A nanobody against a ketosteroid isomerase-related protein

The chemical problem at this site, on a ketosteroid isomerase-related protein from Pseudomonadota, was that greasy and charged groups lay side by side. Tryptophans, methionines and phenylalanines offered surface to bury, but acidic side chains ran among them, and burying a carboxylate without a partner is costly. All structures and changes in binding described here came from computer predictions, and none was measured.

Target sequence: MELMAVAKQLVERVRDGDGTRLLDEIYDEDARSIEAWSPEGQDRETRGLDALRGKHAWWDEHMETHAMEVEGPFPHGRDKFALIYQVDATDRSNDQRFQMREVAVYTVADGKITREEFFYDRPG

Starting nanobody: QVQLQESGGGLEQPGGSLRLSCATSGVIYGLKGMGWYRQAPGKQRELVATFTSGGSTEYADFVEGRFTISRDNAKNTVYLQMNGLRPEDTAVYYCHAKAVWPKIGDEYDYWGQGTQVTVSS

Structure prediction before any mutation:
């Protein structure tokens, strides 16, 4: 099935630590990435593969990832699936180690991810 | 990685004007505020002017209406127009941005290398 094929590929590549190459392979050129919140005056949405590559590069620059666990995939309807991520990382800017858990919901069209939305409690 | 680069500093006489520019090398994700600080020799770095991402501005009291902060979103550039310069404005002026990463809530500061402003006595 087109939806679950994309979902399984995503899970496999996240578990292998190969998420950056995934952007080129299974994401739509105009894919949108939505965070759970943003500062006033800033959009929660980032659009386009170049912008998404920037977000991944930022994470890699600032974070040392110790573990990334993935639960799922959890299909929803014909075009969505959810994953649950559990992350253990250290923020290099302050040397503080943290754990976080988030739900990510992906929308798929024509074998490509067109939307990812992240859900988590606003920190602090 | 995003970098901030100042330009427009220099030597000026009292009552003169300078315009500082701060260019960013990319988009600052999660921007909360951006603006200018200054540091004179032997003194602590102090706020001069800032934009918040919500659109408000804040000026330090010593500005007394002489400086104006502005931005050009098309060029990813923030400016500080400095009029009525005084010898006590002599300092290194630093571009600053504060951002927050939504997933973890930590704040991040970005600083330029600074540009010297010297106002003769």
């Amino acid at each position: 099935m087109e939806l679950m094929a994309v979902a399984k590929q995503l899970v496999e590549r996240v578990r292998d630590g190969d998420g950056t190459r995934l952007l080129d392979e299974i994401y739509d050129e105009d894919a949108r990435s939505i965070e759970a919140w943003s500062p006033e005056g800033q959009d929660r949405e980032t659009r386009g593969l170049d912008a998404l590559r920037g977000k991944h590069a930022w994470w890699d620059e600032h974070m040392e990832t110790h573990a990334m666990e993935v639960e799922g995939p959890f299909p929803h309807g014909r075009d969505k699936f959810a994953l649950i991520y559990q992350v253990d990382a250290t923020d290099r800017s302050n040397d503080q180690r943290f754990q976080m858990r988030e739900v990510a919901v992906y929308t798929v069209a024509d074998g490509k991810i067109t939307r990812e939305e992240f859900f988590y409690d606003r920190p602090g | 990685q995003v970098q901030l680069q100042e330009s427009g500093g220099g030597l000026e006489q009292p009552g003169g004007s300078l315009r500082l520019s701060c260019a960013t090398s990319g988009v600052i994700y999660g921007l909360k505020g951006m603006g200018w600080y200054r540091q004179a020799p032997g003194k602590q770095r102090e706020l001069v002017a800032t934009f918040t991402s919500g659109g408000s501005t804040e000026y330090a009291d010593f500005v007394e209406g002489r400086f104006t902060i502005s931005r050009d979103n098309a060029k990813n550039t923030v400016y500080l127009q400095m009029n009525g310069l005084r010898p006590e404005d002599t300092a290194v002026y630093y571009c600053h941005a504060k951002a927050v990463w939504p997933k973890i809530g930590d704040e991040y500061d970005y600083w330029g290398q600074g540009t010297q402003v010297t106002v003769s006595s």

Residues are numbered sequentially along each chain, with no antibody scheme. At the start, the binder's CDR3 made most of the contacts, with Trp101 against the target's helical Lys55, Trp58 and Trp59, and Lys103 paired with the target's Glu35 and Glu102. CDR1 and CDR2 reached the target loop around Pro39. Each round made its replacements on the running best, initially this design.

Round one combined G105N, Y108R and Y110H in CDR3, and predicted affinity fell sharply. The binder's Tyr108 had rested against the target's Trp58 and His62 while hydrogen bonding to Asp91, and its Tyr110 had bonded to Trp58. Arginine might pair with an aspartate, but it lacks tyrosine's broad ring. No reliable pose emerged, so the cause stayed uncertain.

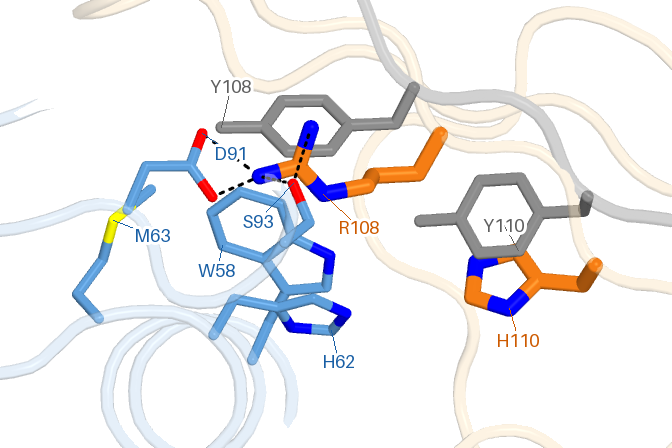
Y108R and Y110H by target Trp58, His62 and Asp91, with old side chains gray, new ones orange and target residues blue. Here and below, any dashes link polar atoms that lie close in one sampled model; the discussion ignores those that don't recur across predictions.

With L31K, W101F and D106K, round two left predicted affinity about level. The binder's Phe101 kept the tryptophan's three partners, and its Lys31 made a backbone hydrogen bond to target Gln42. Binder Asp106 had sat near the like charge of target Asp91, whereas lysine formed a salt bridge with it. That attractive pairing brought no net gain in this combination, and the starting design stayed.

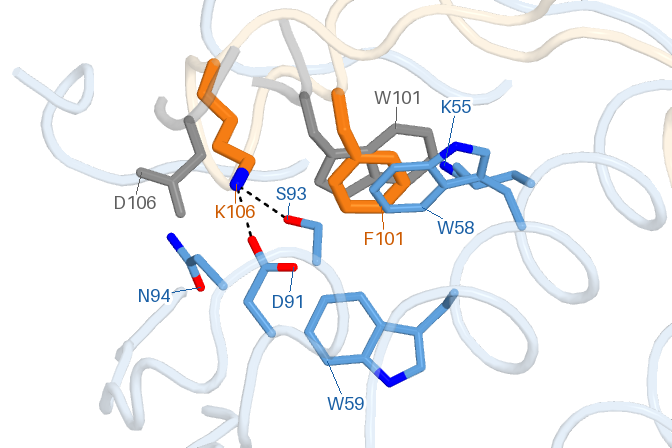
W101F and D106K by target Trp58, Trp59 and Asp91.

Round three, L31N, W101M and K103G, gave a much poorer predicted binder with no dependable pose. Glycine removed both salt bridges of binder Lys103, along with its packing against target Met100, Phe118 and Tyr120, while methionine took the ring out of binder position 101. Either loss could have mattered.

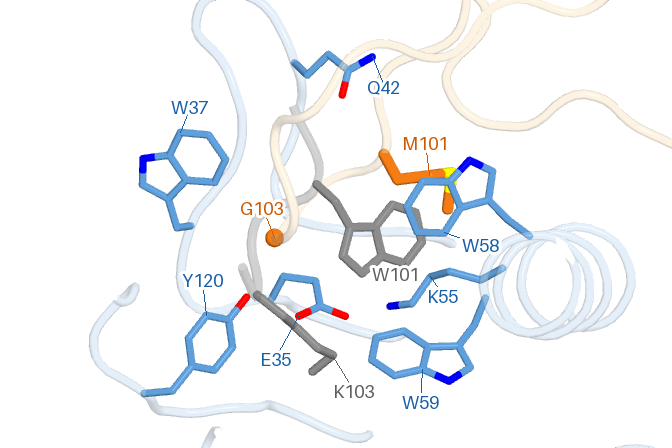
K103G and W101M by target Glu35, Trp58 and Tyr120.

P102E, G105E and Y110L followed in round four, and predicted affinity dropped steeply. Binder Pro102 had nestled against target Glu35 and Trp37, its backbone bonded to the latter. The model could not place the variant with confidence, but two more carboxylates facing an acidic site were a plausible liability, and leucine could not supply the tyrosine's hydrogen bond.

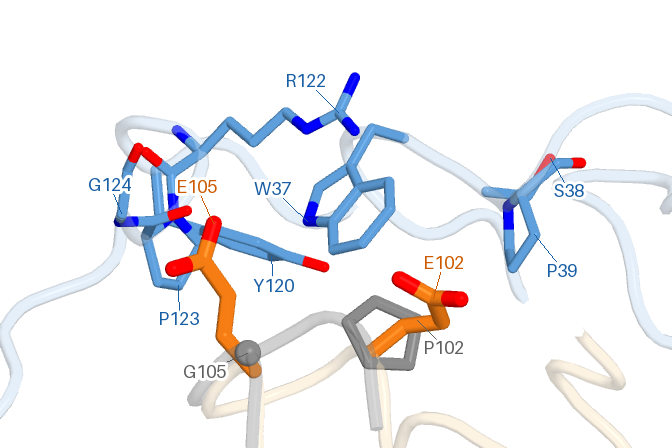
P102E and G105E, laid onto the earlier design's pose, by target Trp37, Tyr120 and Pro123.

In round five, V100N, D106Y and Y110E also made a far poorer predicted binder. The binder's Val100 had offered a small hydrophobic surface to target Trp37 and Pro39, which asparagine would make polar, and Tyr110 gave way to an acid. Without a trustworthy pose, these remained only suspects.

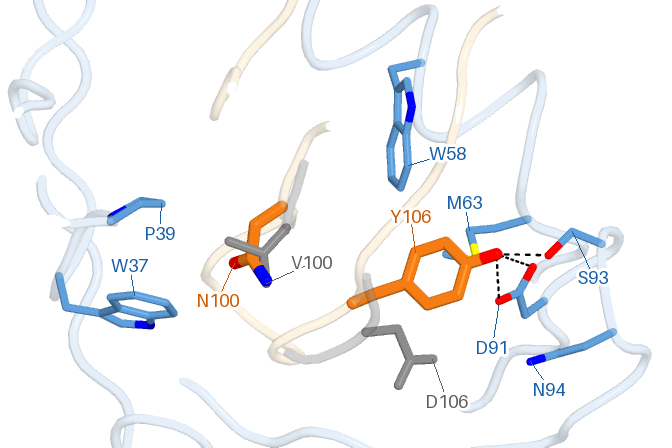
D106Y and V100N by target Trp37, Pro39 and Asp91.

Round six tried V27H and G30F in CDR1 with T52L in CDR2, and predicted affinity rose. The binder's Gly30 had only grazed the target, but phenylalanine spread across target Glu35, Ser38, Pro39, Arg44 and Lys55. Neighboring binder Tyr29 gained hydrogen bonds to the backbone of target Ala51 and Lys55. Binder positions 27 and 52 had no steady contact before or after, so the new ring was the likeliest contributor, though it was not tested alone. This became the running best.

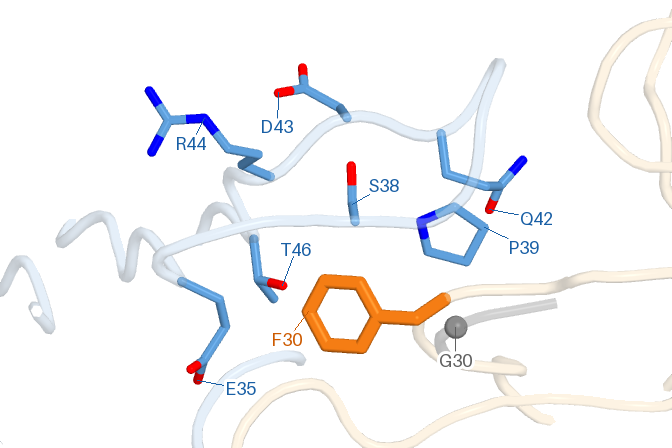
G30F by target Glu35, Ser38, Pro39 and Arg44.

The CDR3 replacements W101F, P102Y and I104T produced a poorer predicted binder in round seven. Binder Tyr102 kept the backbone bond to target Trp37 and added contacts with Ser38 and Pro39, Phe101 shifted toward the target's methionines, and Thr104 held target Phe98 but lost Met63. Meanwhile binder Phe30 lost target Arg44. The larger residue at 102 may have disturbed CDR1, which leaned on the same target loop.

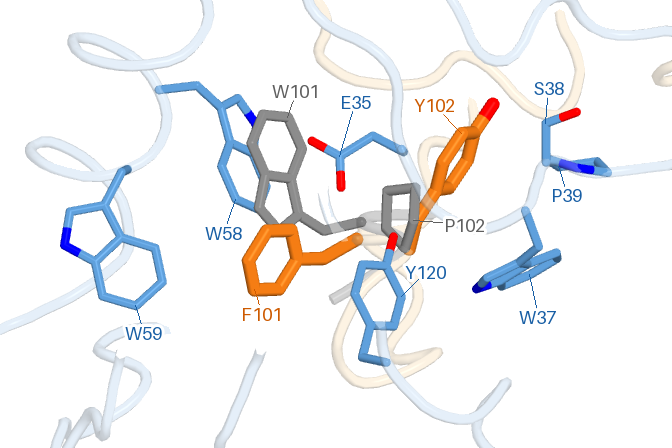
P102Y and W101F by target Trp37, Pro39 and Trp59.

Round eight paired G54N with W101F and yielded a better predicted binder, the new running best. In CDR2, Asn54 packed against target Glu40, where glycine had made a backbone hydrogen bond. Binder Phe101 stayed on target Trp58 and Trp59 and exchanged Lys55 for Met63, a more hydrophobic setting for a ring. Binder His27 now reached target Gly54 and Lys55, while Tyr29 gave up its recently gained hydrogen bonds. Since W101F had also appeared in rounds without a gain, it could not take sole credit.

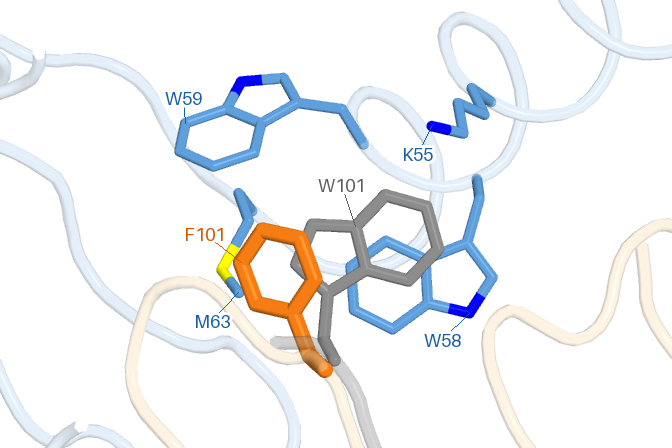
W101F by target Lys55, Trp58, Trp59 and Met63.

After F30M and Y108G in round nine, predicted affinity plunged and no convincing pose remained. Two binder rings went at once: Phe30 from the target loop around Pro39, and Tyr108 from target Trp58, His62 and Asp91. Flexible methionine might imitate some of the first ring's packing, but glycine could replace nothing of the second.

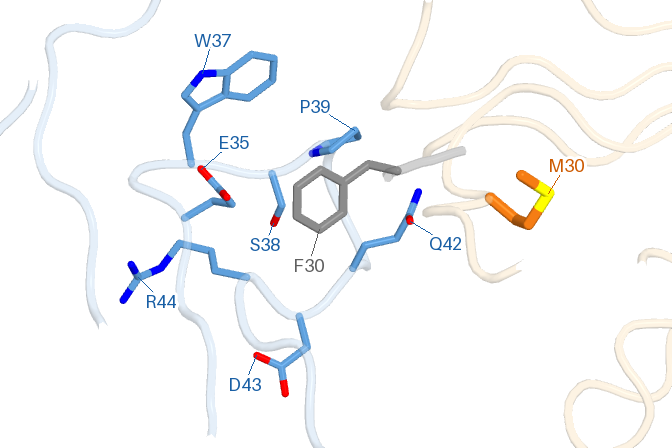
F30M, laid onto the earlier design's pose, by target Ser38, Pro39 and Arg44.

Round ten brought N54R, F101Y and P102N, for a much poorer predicted binder that the model could not dock reliably. Tyrosine at binder position 101 would carry a hydroxyl toward the target's tryptophans and Met63, and asparagine would remove the proline's backbone restraint. Arginine near target Glu40 looked reasonable by charge, but its own effect was unknown.

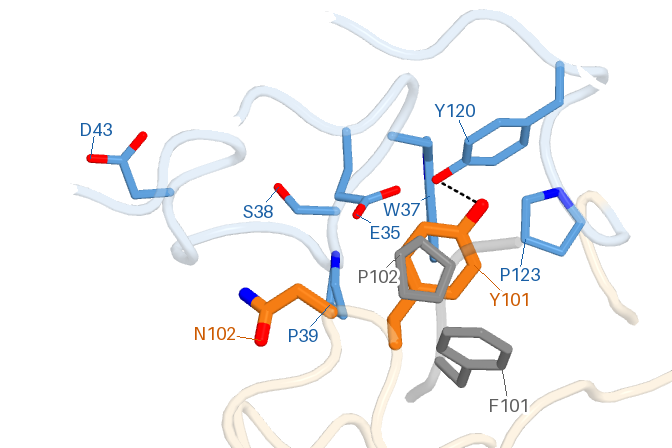
F101Y and P102N by target Glu35, Trp37 and Tyr120.

Predicted affinity fell with L31V and P102L in round eleven. Binder Val31 kept the backbone bond to target Gln42. Leucine at binder position 102 behaved like the earlier tyrosine, retaining target Trp37 and extending to Ser38 and Pro39, while binder Phe30 lost Ser38 and Arg44. The repetition suggested that compact proline let the two binder loops share this patch.

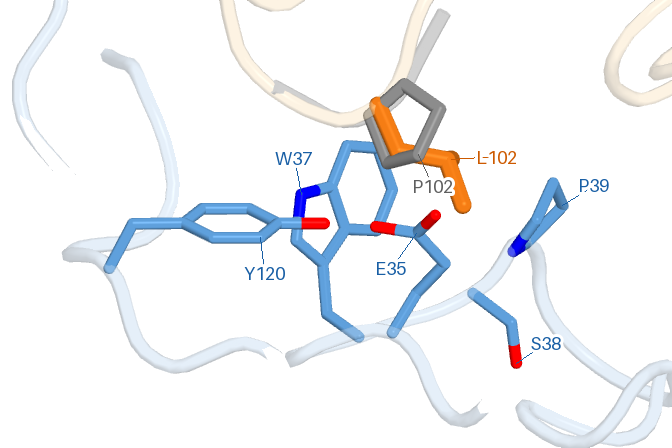
P102L by target Trp37, Ser38 and Pro39.

Y29F and K103W made round twelve's variant a far poorer predicted binder. Binder Trp103 still packed on target Met100 and Tyr120 and hydrogen bonded to Glu35, but the salt bridges to target Glu35 and Glu102 were gone. A neutral ring probably compensated those acids badly. Binder Phe29 also lost the tyrosine's contact with target Glu35, so the blame could be shared.

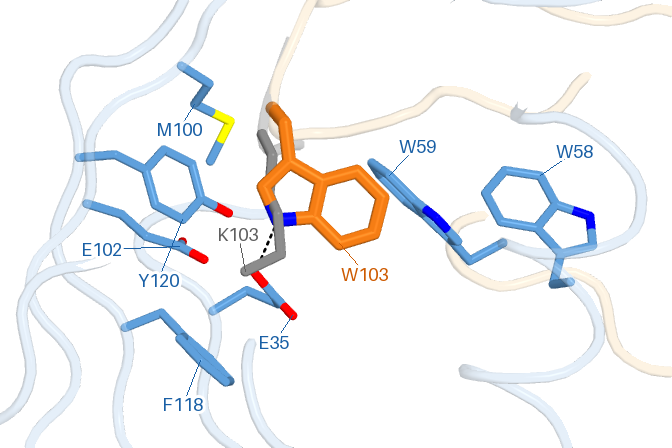
K103W by target Glu35, Met100, Glu102 and Tyr120.

Round thirteen tested S53L, I104Y and Y108L, and predicted affinity fell a long way, leaving no credible pose. Binder Ser53 had hydrogen bonded to the backbone of target Glu40, and Tyr108 to target Asp91. Leucine side chains could do neither. Tyrosine at binder position 104 also added bulk beside target Phe98, where room may have been limited.

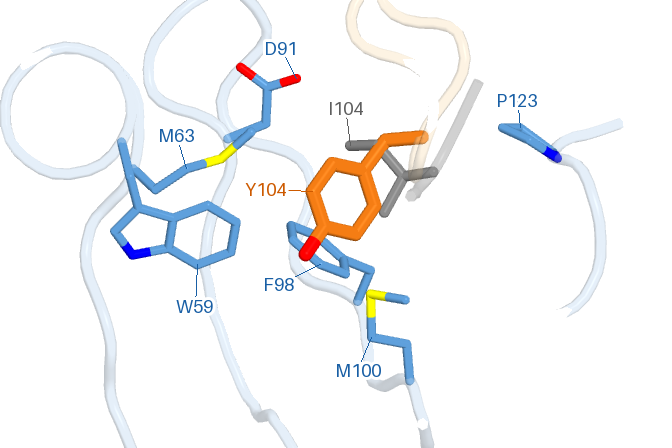
I104Y by target Met63, Phe98 and Met100.

For H27I, K103W and Y110L in round fourteen, the result was a much poorer predicted binder. No pose could be trusted, but the replacements removed the charge of binder Lys103, the hydroxyl of Tyr110, which by then had bonds to target Trp58 and His62, and the His27 ring that lay on the target helix.

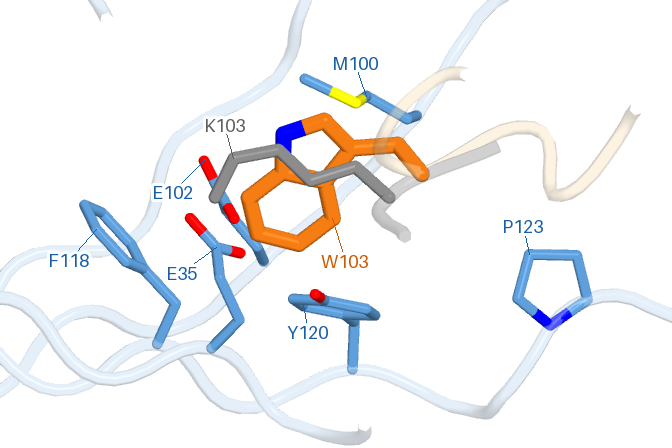
K103W, laid onto the earlier design's pose, by target Glu35, Glu102 and Tyr120.

Round fifteen introduced H27E and V100W, and predicted affinity dropped heavily, again without a settled pose. Binder Val100 had fitted against target Trp37 and Pro39, where tryptophan may simply have been too large. Glutamate at binder position 27 might have paired with target Lys55, but it also added negative charge against an acidic protein.

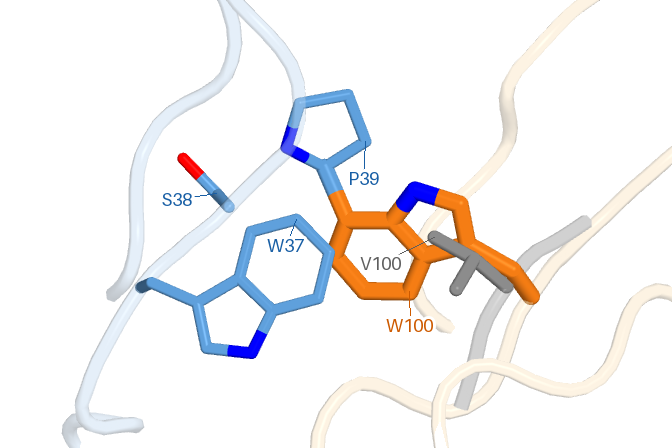
V100W by target Trp37, Ser38 and Pro39.

H27V, K103R and I104L gave a far poorer predicted binder in round sixteen. Binder Arg103 kept both salt bridges, Leu104 still touched target Phe98, and Val27 lost only target Lys55. These contacts did not explain so large a fall. Arginine's wider head may have fitted less well than lysine's, but it was not tested separately.

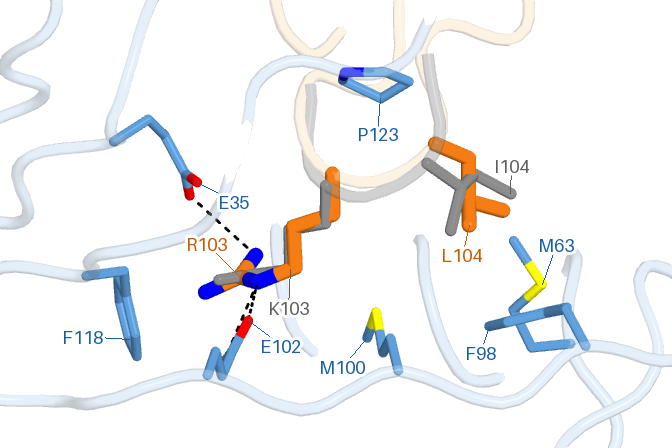
K103R and I104L by target Glu35, Phe98 and Glu102.

Round seventeen combined L31K, I104T and D106K, and predicted affinity rose, making this the running best. Binder Lys31 preserved the backbone bond to target Gln42, and the smaller Thr104 stayed on target Phe98. Binder Lys106 only brushed target Asp91, with no salt bridge this time, but the like-charge pairing was gone. Less repulsion and a more positive binder could explain the gain, although the same two lysines had brought none in round two's different setting.

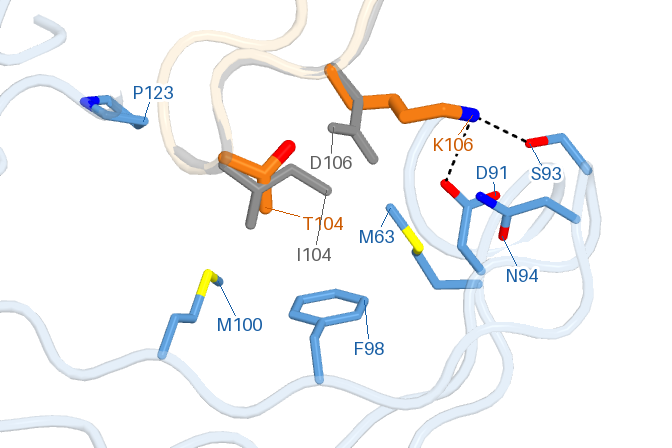
I104T and D106K by target Asp91, Asn94 and Phe98.

That design was the best overall, a far better predicted binder than the start, with a confidently modelled interface. It carried V27H, G30F, L31K, T52L, G54N, W101F, I104T and D106K.

Final nanobody: QVQLQESGGGLEQPGGSLRLSCATSGHIYFKKGMGWYRQAPGKQRELVATFLSNGSTEYADFVEGRFTISRDNAKNTVYLQMNGLRPEDTAVYYCHAKAVFPKTGKEYDYWGQGTQVTVSS

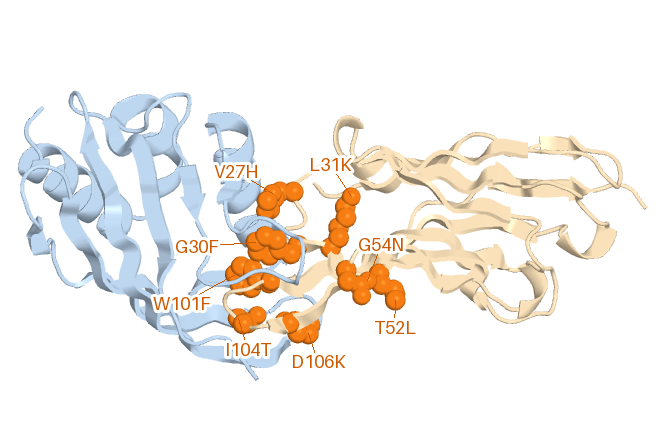
The final complex, with the target pale blue, the binder pale orange and side chains that differ from the start as orange spheres.

Replacements always came in groups, so preferences at single positions were inferences. The predictions favored a binder with Lys103 between the target's Glu35 and Glu102, a hydrophobic ring at 101 against target Trp58, Trp59 and Met63, and tyrosines at 108 and 110 to combine packing with hydrogen bonds around target Trp58, His62 and Asp91. On the target's Trp37 to Arg44 loop, they favored compact binder residues Val100 and Pro102 alongside the broad ring of Phe30. Binder His27 and Tyr29 covered the helix at target Lys55, and a modest side chain at binder position 104 sufficed for target Phe98.

The predictions argued against adding acids to the binder, enlarging its positions 100 or 102, giving up its two CDR3 tyrosines, or exchanging Lys103, even for arginine.